# Editing a nanobody against a RelE/StbE family toxin

The target, a RelE/StbE family addiction module toxin from Bifidobacteriaceae: MYEIDSHSREFDKDFKRLARYDRALARELVELIADELMPNGRVPDSYRPHVLDNPGGLYNGCMEFHLADDVLVLYYPPTPRDVIHLRVIRTHEELSTGRYSREWPTSQSE

The starting nanobody: EVQLVESGGGLVQPGGSLRLSCAASGFTFRKYDMAWYRQAPGKGRELVAGILPLGTADYADSVKGRFTISRDNAKNTLYLQMNSLRPEDTAVYYCAAAFSLLATRESDYDYWGQGTLVTVSS

Predicted complex (target, then binder):
């Protein structure tokens, strides 16, 4: 069973804001980590997991998966050490712009 | 059958330290919000600290910087490290578990332990 390291202040804030916005989706993430990530070191293909390949980028080498269409979870996959480091839970816009808000951004309606 | 069994309480002098443990069984520990509550004589039960399934912790203002909540999901055990203890920390300390994320009220907690007494004398 893989060890999960979620001590990042960024991840803590992201999870809290997600849970305030969509408790059911936050519950799904907890279930996914407990039932798939911890036992198997990966998430099911339906979450569209992939490794970010962006040399020099902040999240280069992270695994990214879609908890929902615009809810992206990033973690460092275990290299032979069996520890998974949870990084962030963000939207596409937040990842591309670097912007962040204390409450979960609602879909942009303009 | 769900069980939460607290241990580690006792008598300690002001400024001392104590570590409480709560052994959990009968439910999937790693999926639950966990918390420590306390009840001083003649008072209501109050939240001391809470910890989410993934390890995010929150504290009552009165214990911030002195107490640390932690969990070991592999051992199904919740901990409370209490430092710089004060006479007002004297209470029965209860372990509690909630399936609801971000449990904020005593009524949100599904399971409770029997408590362990902490006495800070002086």
């Amino acid at each position: 069973m893989y060890e999960i390291d979620s001590h990042s202040r960024e991840f803590d804030k992201d999870f809290k804001r997600l849970a305030r916005y969509d408790r059911a989706l936050a519950r799904e993430l907890v279930e996914l980590i407990a039932d798939e990530l911890m036992p198997n070191g990966r998430v099911p293909d339906s979450y569209r997991p992939h490794v970010l390949d962006n040399p020099g980028g902040l999240y280069n080498g992270c695994m990214e998966f879609h908890l929902a269409d615009d809810v992206l979870v990033l973690y460092y996959p275990p290299t032979p050490r069996d520890v998974i480091h949870l990084r962030v839970i963000r939207t596409h816009e937040e990842l591309s712009t670097g912007r962040y808000s204390r409450e979960w951004p609602t879909s942009q309606s303009e | 059958e769900v069980q939460l069994v607290e241990s580690g309480g006792g008598l300690v002098q002001p400024g001392g330290s104590l570590r409480l443990s709560c052994a959990a069984s009968g439910f999937t520990f790693r999926k639950y919000d966990m918390a420590w509550y306390r009840q001083a004589p003649g008072k209501g039960r109050e939240l001391v600290a809470g910890i989410l399934p993934l390890g995010t912790a929150d504290y009552a203002d009165s214990v911030k910087g002195r107490f640390t909540i932690s969990r070991d999901n592999a051992k199904n055990t919740l901990y409370l490290q209490m430092n710089s203890l004060r006479p007002e920390d004297t209470a029965v300390y209860y372990c509690a578990a909630a399936f609801s994320l971000l449990a904020t009220r005593e009524s949100d907690y599904d399971y409770w332990g029997q408590g362990t007494l902490v006495t800070v004398s002086s």

The site is mostly helical. Target residues F11, F15, V30 and I33 form a hydrophobic patch, bordered by the charged D12, K16, R27, E31 and D35. The nanobody meets the acidic edge with CDR1, the patch with CDR2, and the area around target A19 and R27 with CDR3. Numbering is sequential along each chain and follows no antibody scheme.

Every structure and outcome here is computed, and none is measured. Each design applies its edits to the incumbent, the best binder so far.

## K31T + L54S

What happens when binder K31 and L54 both become small and polar? Predicted binding is much weaker. In the incumbent, K31 forms salt bridges with target E31 and D35, while L54 lies against target F11, F15, V30 and I33. The variant cannot be placed reliably. Losing either the charge or the hydrophobic bulk could explain this, and the starting design stays.

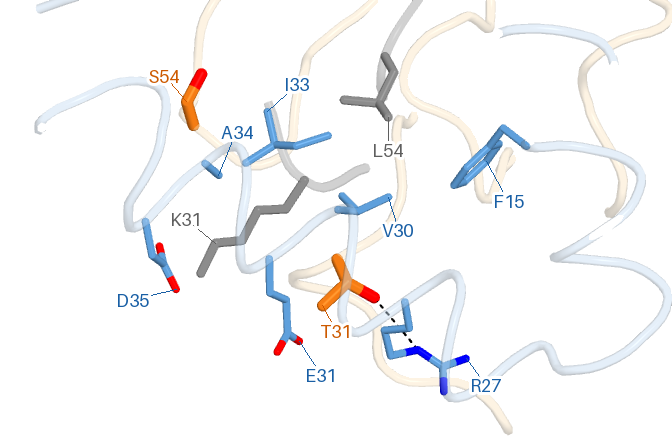
K31T + L54S, with old side chains in gray, new ones in orange, and target residues including F15, E31 and D35 in blue. Dashes in these pictures mark polar contacts in a single prediction; the discussion ignores those that don't recur across predictions.

## R30P + G55D

How does the binder fare with proline at 30 and aspartate at 55? It underperforms badly in silico. Binder R30 hydrogen bonds to the backbone of target A34 and touches target M38, while G55 only grazes target S6. No dependable pose emerges. Proline cannot donate that hydrogen bond, and both edits restrict the backbone, so either loop may be distorted.

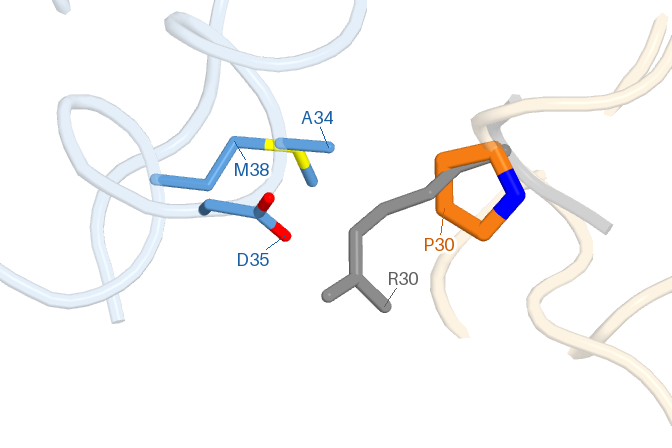
R30P beside target A34, D35 and M38.

## L54I + L102I

Does it matter if two leucines become isoleucines? The predicted effect is negative. Binder L54 sits on the hydrophobic patch and L102 on target A19, but where their replacements sit is uncertain. Isoleucine is just as large and branches closer to the backbone, which suggests that shape matters at one or both positions.

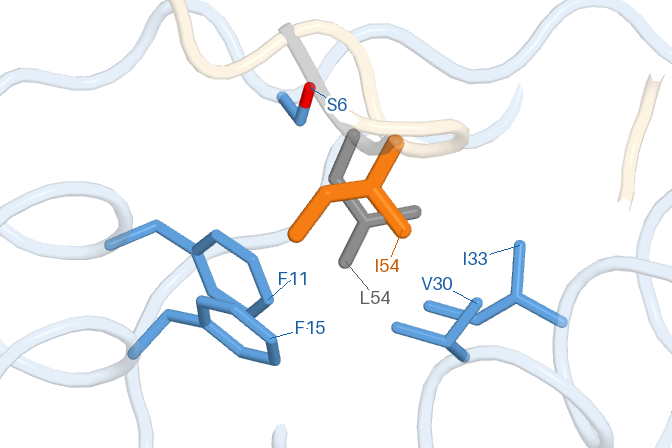
L54I among target S6, F11, F15, V30 and I33.

## P53L + L101W

What do larger hydrophobic residues at 53 and 101 do? They make predicted binding weaker. Binder P53 touches target V30, and L101 rests against target A26, R27 and V30. Tryptophan may be too bulky to lie along this helix, though without a trustworthy pose neither edit can be singled out.

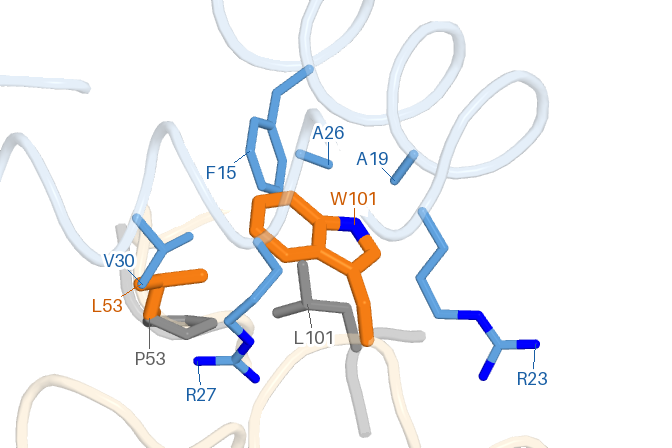
P53L + L101W laid onto the earlier design's pose, near target F15, A26, R27 and V30.

## P53F + F99W

What about phenylalanine at 53 and tryptophan at 99? Predicted binding is about the same. Where proline touches only target V30, F53 also reaches F15 and I33. W99 keeps the backbone hydrogen bond to target R27 and adds contact with E31. However, binder L52 and L54 lose target F15, and T56 loses its packing against target K16. Gains and losses seem to cancel, and neither edit is kept.

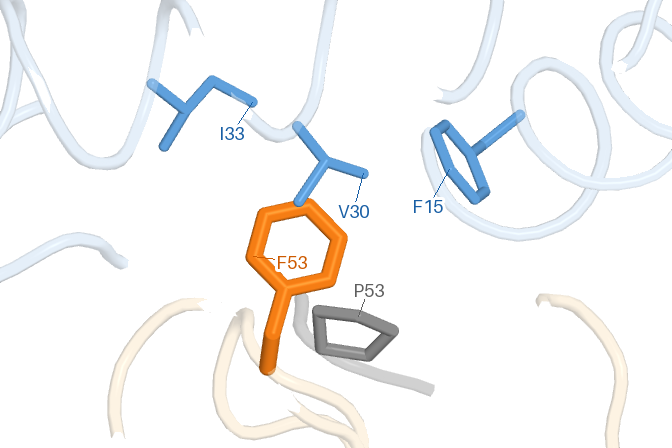
P53F with target F15, V30 and I33.

## K31Y + L101I

How do tyrosine at 31 and isoleucine at 101 compare with the incumbent? The predicted effect is strongly negative, and the variant has no clear placement. Tyrosine cannot reproduce the salt bridges from K31 to target E31 and D35. Isoleucine may also fit less well than leucine against target A26, R27 and V30.

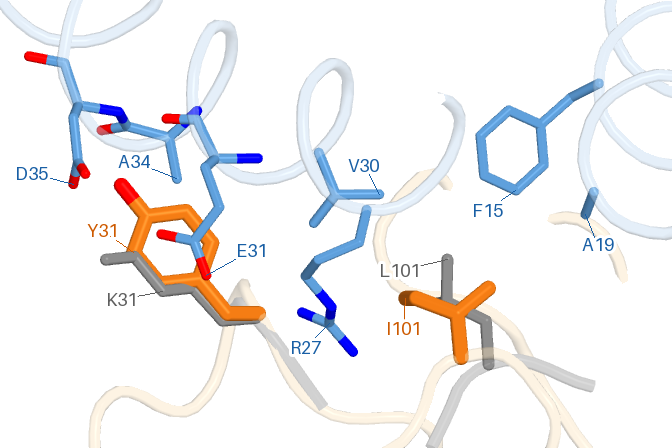
K31Y + L101I superimposed on the earlier design's pose, with target R27, V30, E31 and D35.

## L52V + L101Q

What follows from shortening L52 and making 101 polar? Predicted binding is far weaker. Binder L52 touches target F15, which valine may not reach, and glutamine would bring an amide to the nonpolar contacts of L101 with target A26 and V30. Both explanations are inferences, since the new interface is unresolved.

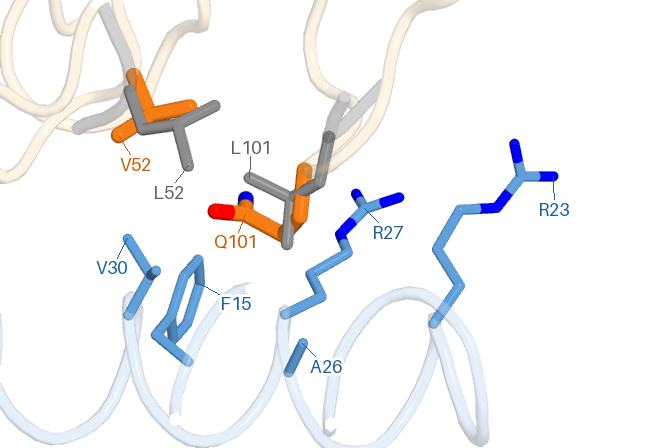
L52V + L101Q near target F15, A26, R27 and V30.

## G55A + L102V

Is the binder sensitive to one more carbon at 55 and one fewer at 102? This design underperforms in silico and settles into no reliable pose. Binder G55 hardly meets target S6, and L102 touches only target A19, so the old contacts explain little. Glycine's flexibility or leucine's reach may be needed.

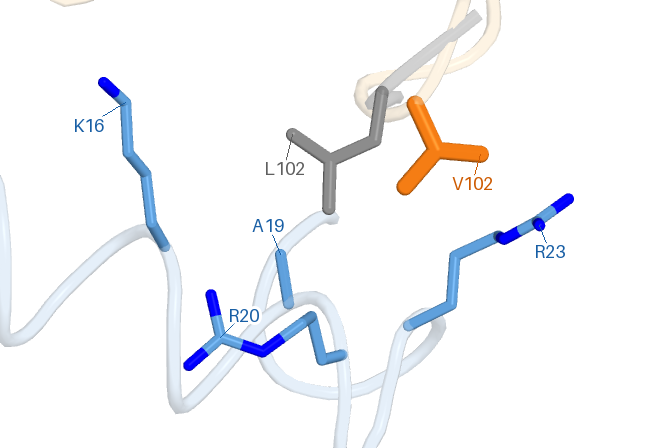
L102V beside target K16, A19, R20 and R23.

## K31Y + L52E

What if tyrosine at 31 comes with glutamate at 52? Much weaker predicted binding results. The pair removes the charge that meets target E31 and D35, and puts an acid where leucine touches target F15. Both changes look chemically unfavorable, but there is no credible pose to show their effects.

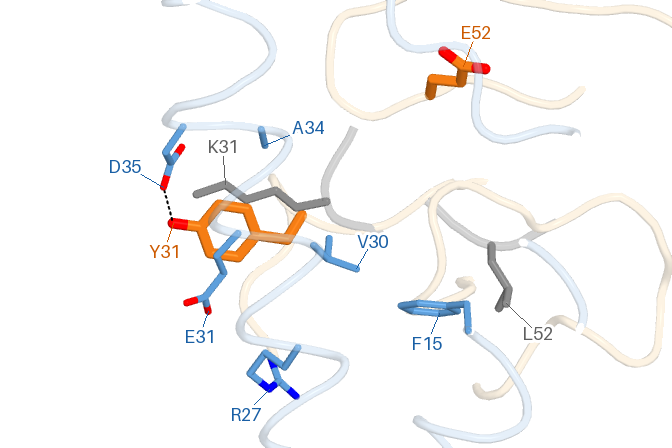
K31Y + L52E with target F15, R27, E31 and D35.

## G55T + L101W

How does threonine at 55 work alongside tryptophan at 101? The predicted effect is negative, with the binder's position left uncertain. Threonine may stiffen the loop near target S6, and tryptophan may crowd target A26, R27 and V30. L101W has now lost with different partners, which casts suspicion on it without isolating it.

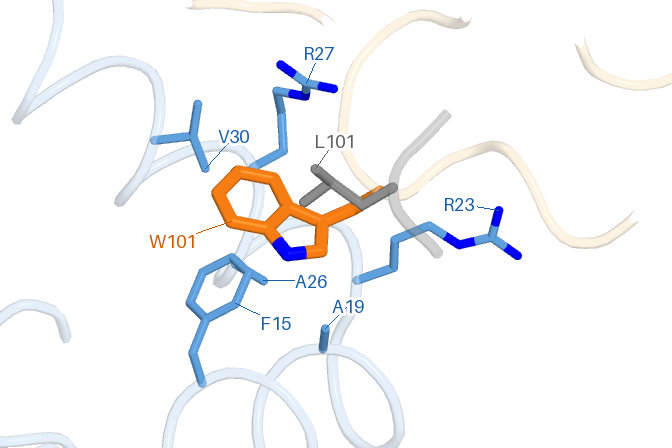
L101W laid onto the earlier design's pose, among target F15, R23, A26, R27 and V30.

## K31R + G55F

What comes of arginine at 31 and phenylalanine at 55? The design underperforms by a wide margin in silico and cannot be positioned with confidence. Arginine keeps the charge that K31 offers target E31 and D35. The cost may therefore lie in its different shape, or in a large ring replacing glycine beside target S6.

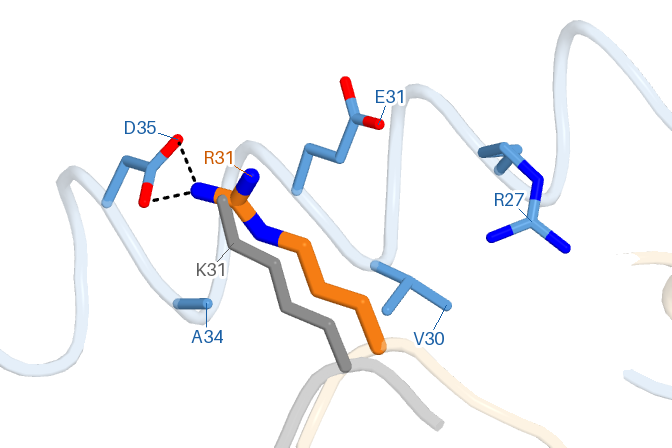
K31R near target R27, E31, A34 and D35.

## L54F + T56I

Does a more hydrophobic CDR2, with F54 and I56, change things? The predicted effect is roughly neutral. F54 keeps leucine's contacts and adds packing against target I4 and S6. I56 gives up threonine's hydrogen bond to target D12 and its contact with K16, and lies against target F11, D12 and F15.

Meanwhile, binder R30 stops packing against target A34, and K31 loses its backbone hydrogen bond to target R27 and its packing against E31. Losses in CDR1 may offset gains in CDR2, and the starting design remains the incumbent.

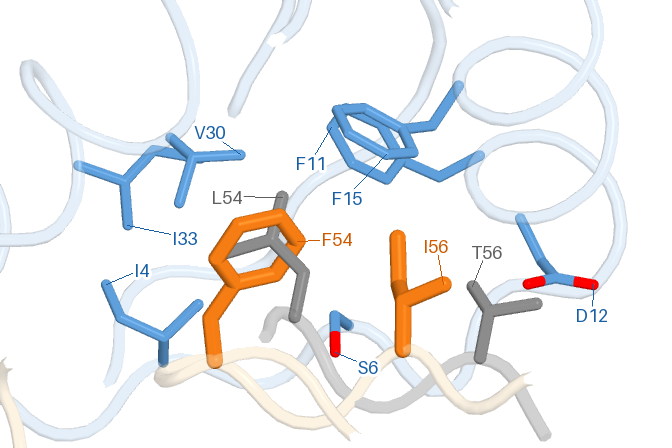
L54F + T56I among target I4, S6, F11, D12 and F15.

## F99R + L101W

How does CDR3 respond to arginine at 99 and tryptophan at 101? Predicted binding is far weaker, and no convincing complex forms. Binder F99 and L101 both lie against target R27. Arginine would put a like charge beside it, possibly adding repulsion to any crowding from tryptophan.

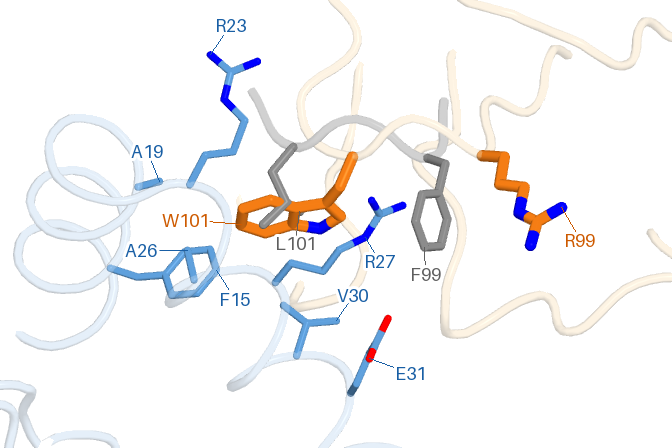
F99R + L101W near target R23, A26, R27, V30 and E31.

## T56S + S100R

What do serine at 56 and arginine at 100 bring? This design outperforms the incumbent in silico and replaces it. Position 56 switches its hydrogen bond from target D12 to K16, and the backbone of binder A57 also bonds to that lysine. Where S100 only brushes target R23 and R27, R100 lies against R23.

The two arginines bring like charges close together, so any benefit there presumably comes from packing. The new hydrogen bonds could equally be responsible, and both edits are carried forward.

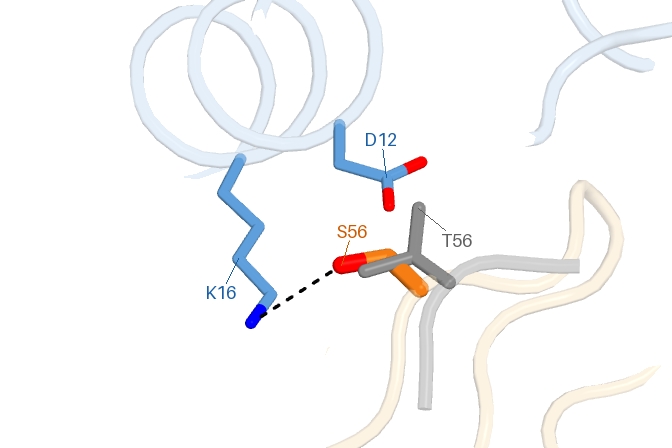
T56S with target D12 and K16.

## S56I + F99R

What is the effect of isoleucine at 56 with arginine at 99? Predicted binding is weaker than for the new incumbent. I56 touches target D12, F15 and K16 but cannot make serine's hydrogen bond to K16. R99 makes no lasting contact, giving up both the packing and the backbone hydrogen bond of F99 to target R27. Repulsion from R27 would fit both designs containing F99R.

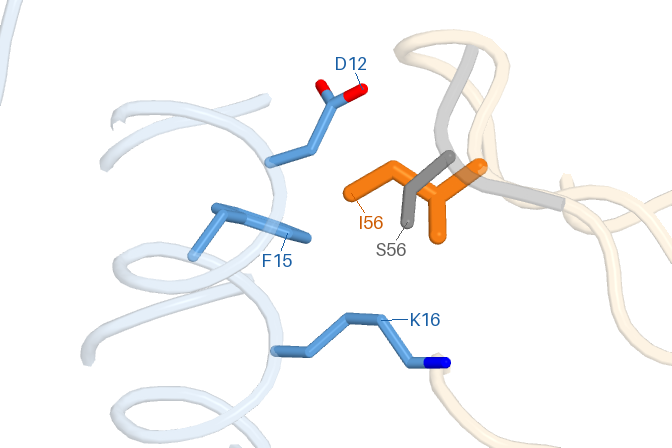
S56I beside target D12, F15 and K16.

## R30M + L54F

How does methionine at 30 pair with phenylalanine at 54? The predicted effect is positive, making this the incumbent. M30 loses arginine's hydrogen bond to target A34, but still touches A34 and M38 and adds I33. F54 loses the backbone hydrogen bond to target S6 while covering the patch and reaching target L86.

Nearby, binder L52 moves from target F15 to K16, L101 picks up target F15, and A57 loses its bond to target K16. Broader hydrophobic contact appears to outweigh the lost hydrogen bonds. Since L54F + T56I makes little difference, any benefit of F54 may depend on its neighbors.

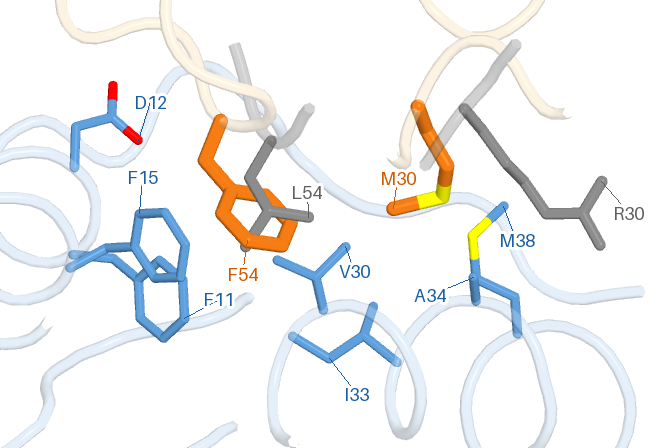
R30M + L54F among target F11, F15, V30, I33, A34 and M38.

## A57D + F99Y

What happens with aspartate at 57 and tyrosine at 99? Predicted binding is stronger, and both edits join the incumbent. Y99 keeps the packing and backbone hydrogen bond to target R27 and adds a hydrogen bond to target E31. D57, like alanine, scarcely touches target K16. Elsewhere, binder F54 gains target S6 and M30 loses target M38.

The tyrosine hydroxyl is the most visible explanation, although a longer-range attraction between D57 and target K16 may contribute.

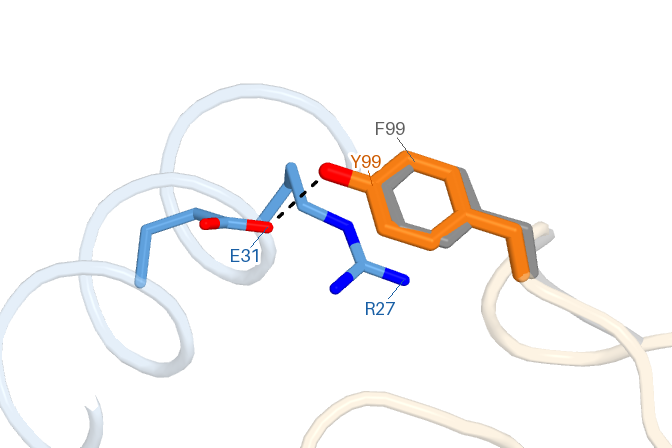
F99Y with target R27 and E31.

## M30V + F54Y

Where do valine at 30 and tyrosine at 54 lead? The predicted effect is strongly negative. M30 lies against target I33 and A34, whereas the shorter valine hardly reaches the target. Y54 keeps target S6, V30 and I33 and gains I4, but loses F11, F15 and L86, perhaps because its hydroxyl is costly to bury. Binder S56 trades packing against target K16 for hydrogen bonds to D12 and K16, which apparently cannot compensate.

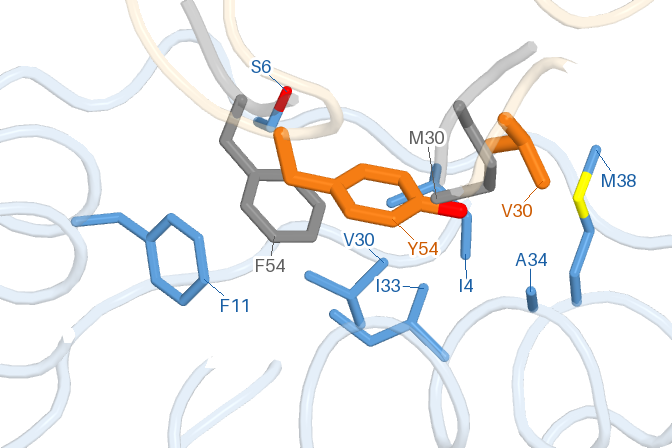
M30V + F54Y near target I4, S6, F11, V30, I33 and A34.

## K31W + L101D

How do tryptophan at 31 and aspartate at 101 fare? The design underperforms heavily in silico, and its binding geometry is undetermined. Tryptophan cannot form lysine's salt bridges with target E31 and D35. Aspartate might seem to suit target R23 and R27, but L101 lies against them and against target F15 and A26, suggesting that this spot favors nonpolar packing.

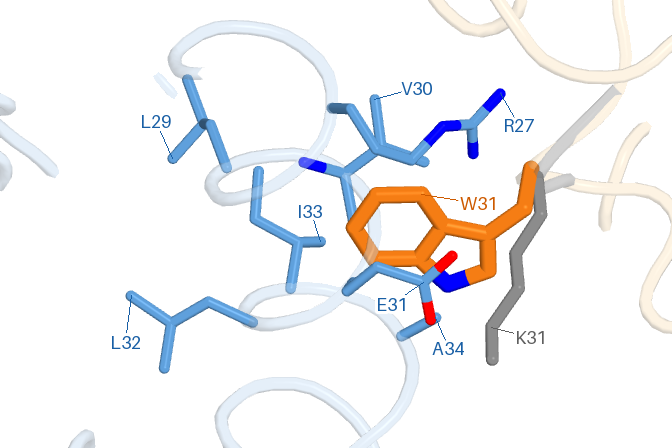
K31W overlaid on the earlier design's pose, with target R27, V30, E31 and A34.

## The resulting nanobody

The best design overall: EVQLVESGGGLVQPGGSLRLSCAASGFTFMKYDMAWYRQAPGKGRELVAGILPFGSDDYADSVKGRFTISRDNAKNTLYLQMNSLRPEDTAVYYCAAAYRLLATRESDYDYWGQGTLVTVSS

It carries R30M + L54F + T56S + A57D + F99Y + S100R. Its predicted binding is much stronger than that of the starting design, and its interface is modelled with confidence.

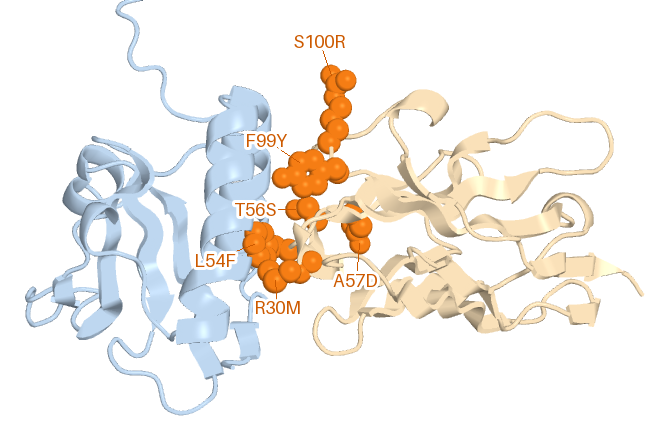
The whole final complex, with the target in pale blue, the binder in pale orange, and side chains that differ from the start as orange spheres.

## What this target wants from a binder

The predictions favor a hydrophobic center. Binder F54 covers target F11, F15, V30, I33 and L86, supported by P53, while a long side chain such as methionine at 30 reaches target I33 and A34. Leucine is favored at binder 52, 101 and 102, where every design with a replacement ranks lower.

At the edge, they favor lysine at binder 31 for target E31 and D35, and an aromatic residue at 99 against target R27, with tyrosine also bonding to E31. Serine at 56 beside target K16 and arginine at 100 against target R23 are favored as a pair.

They disfavor designs that replace binder K31 or G55, put polar side chains at 54 or 101, or bring in tryptophan at 101 or arginine at 99. Because all edits come in pairs, these preferences are inferences, firmest where they recur with different partners.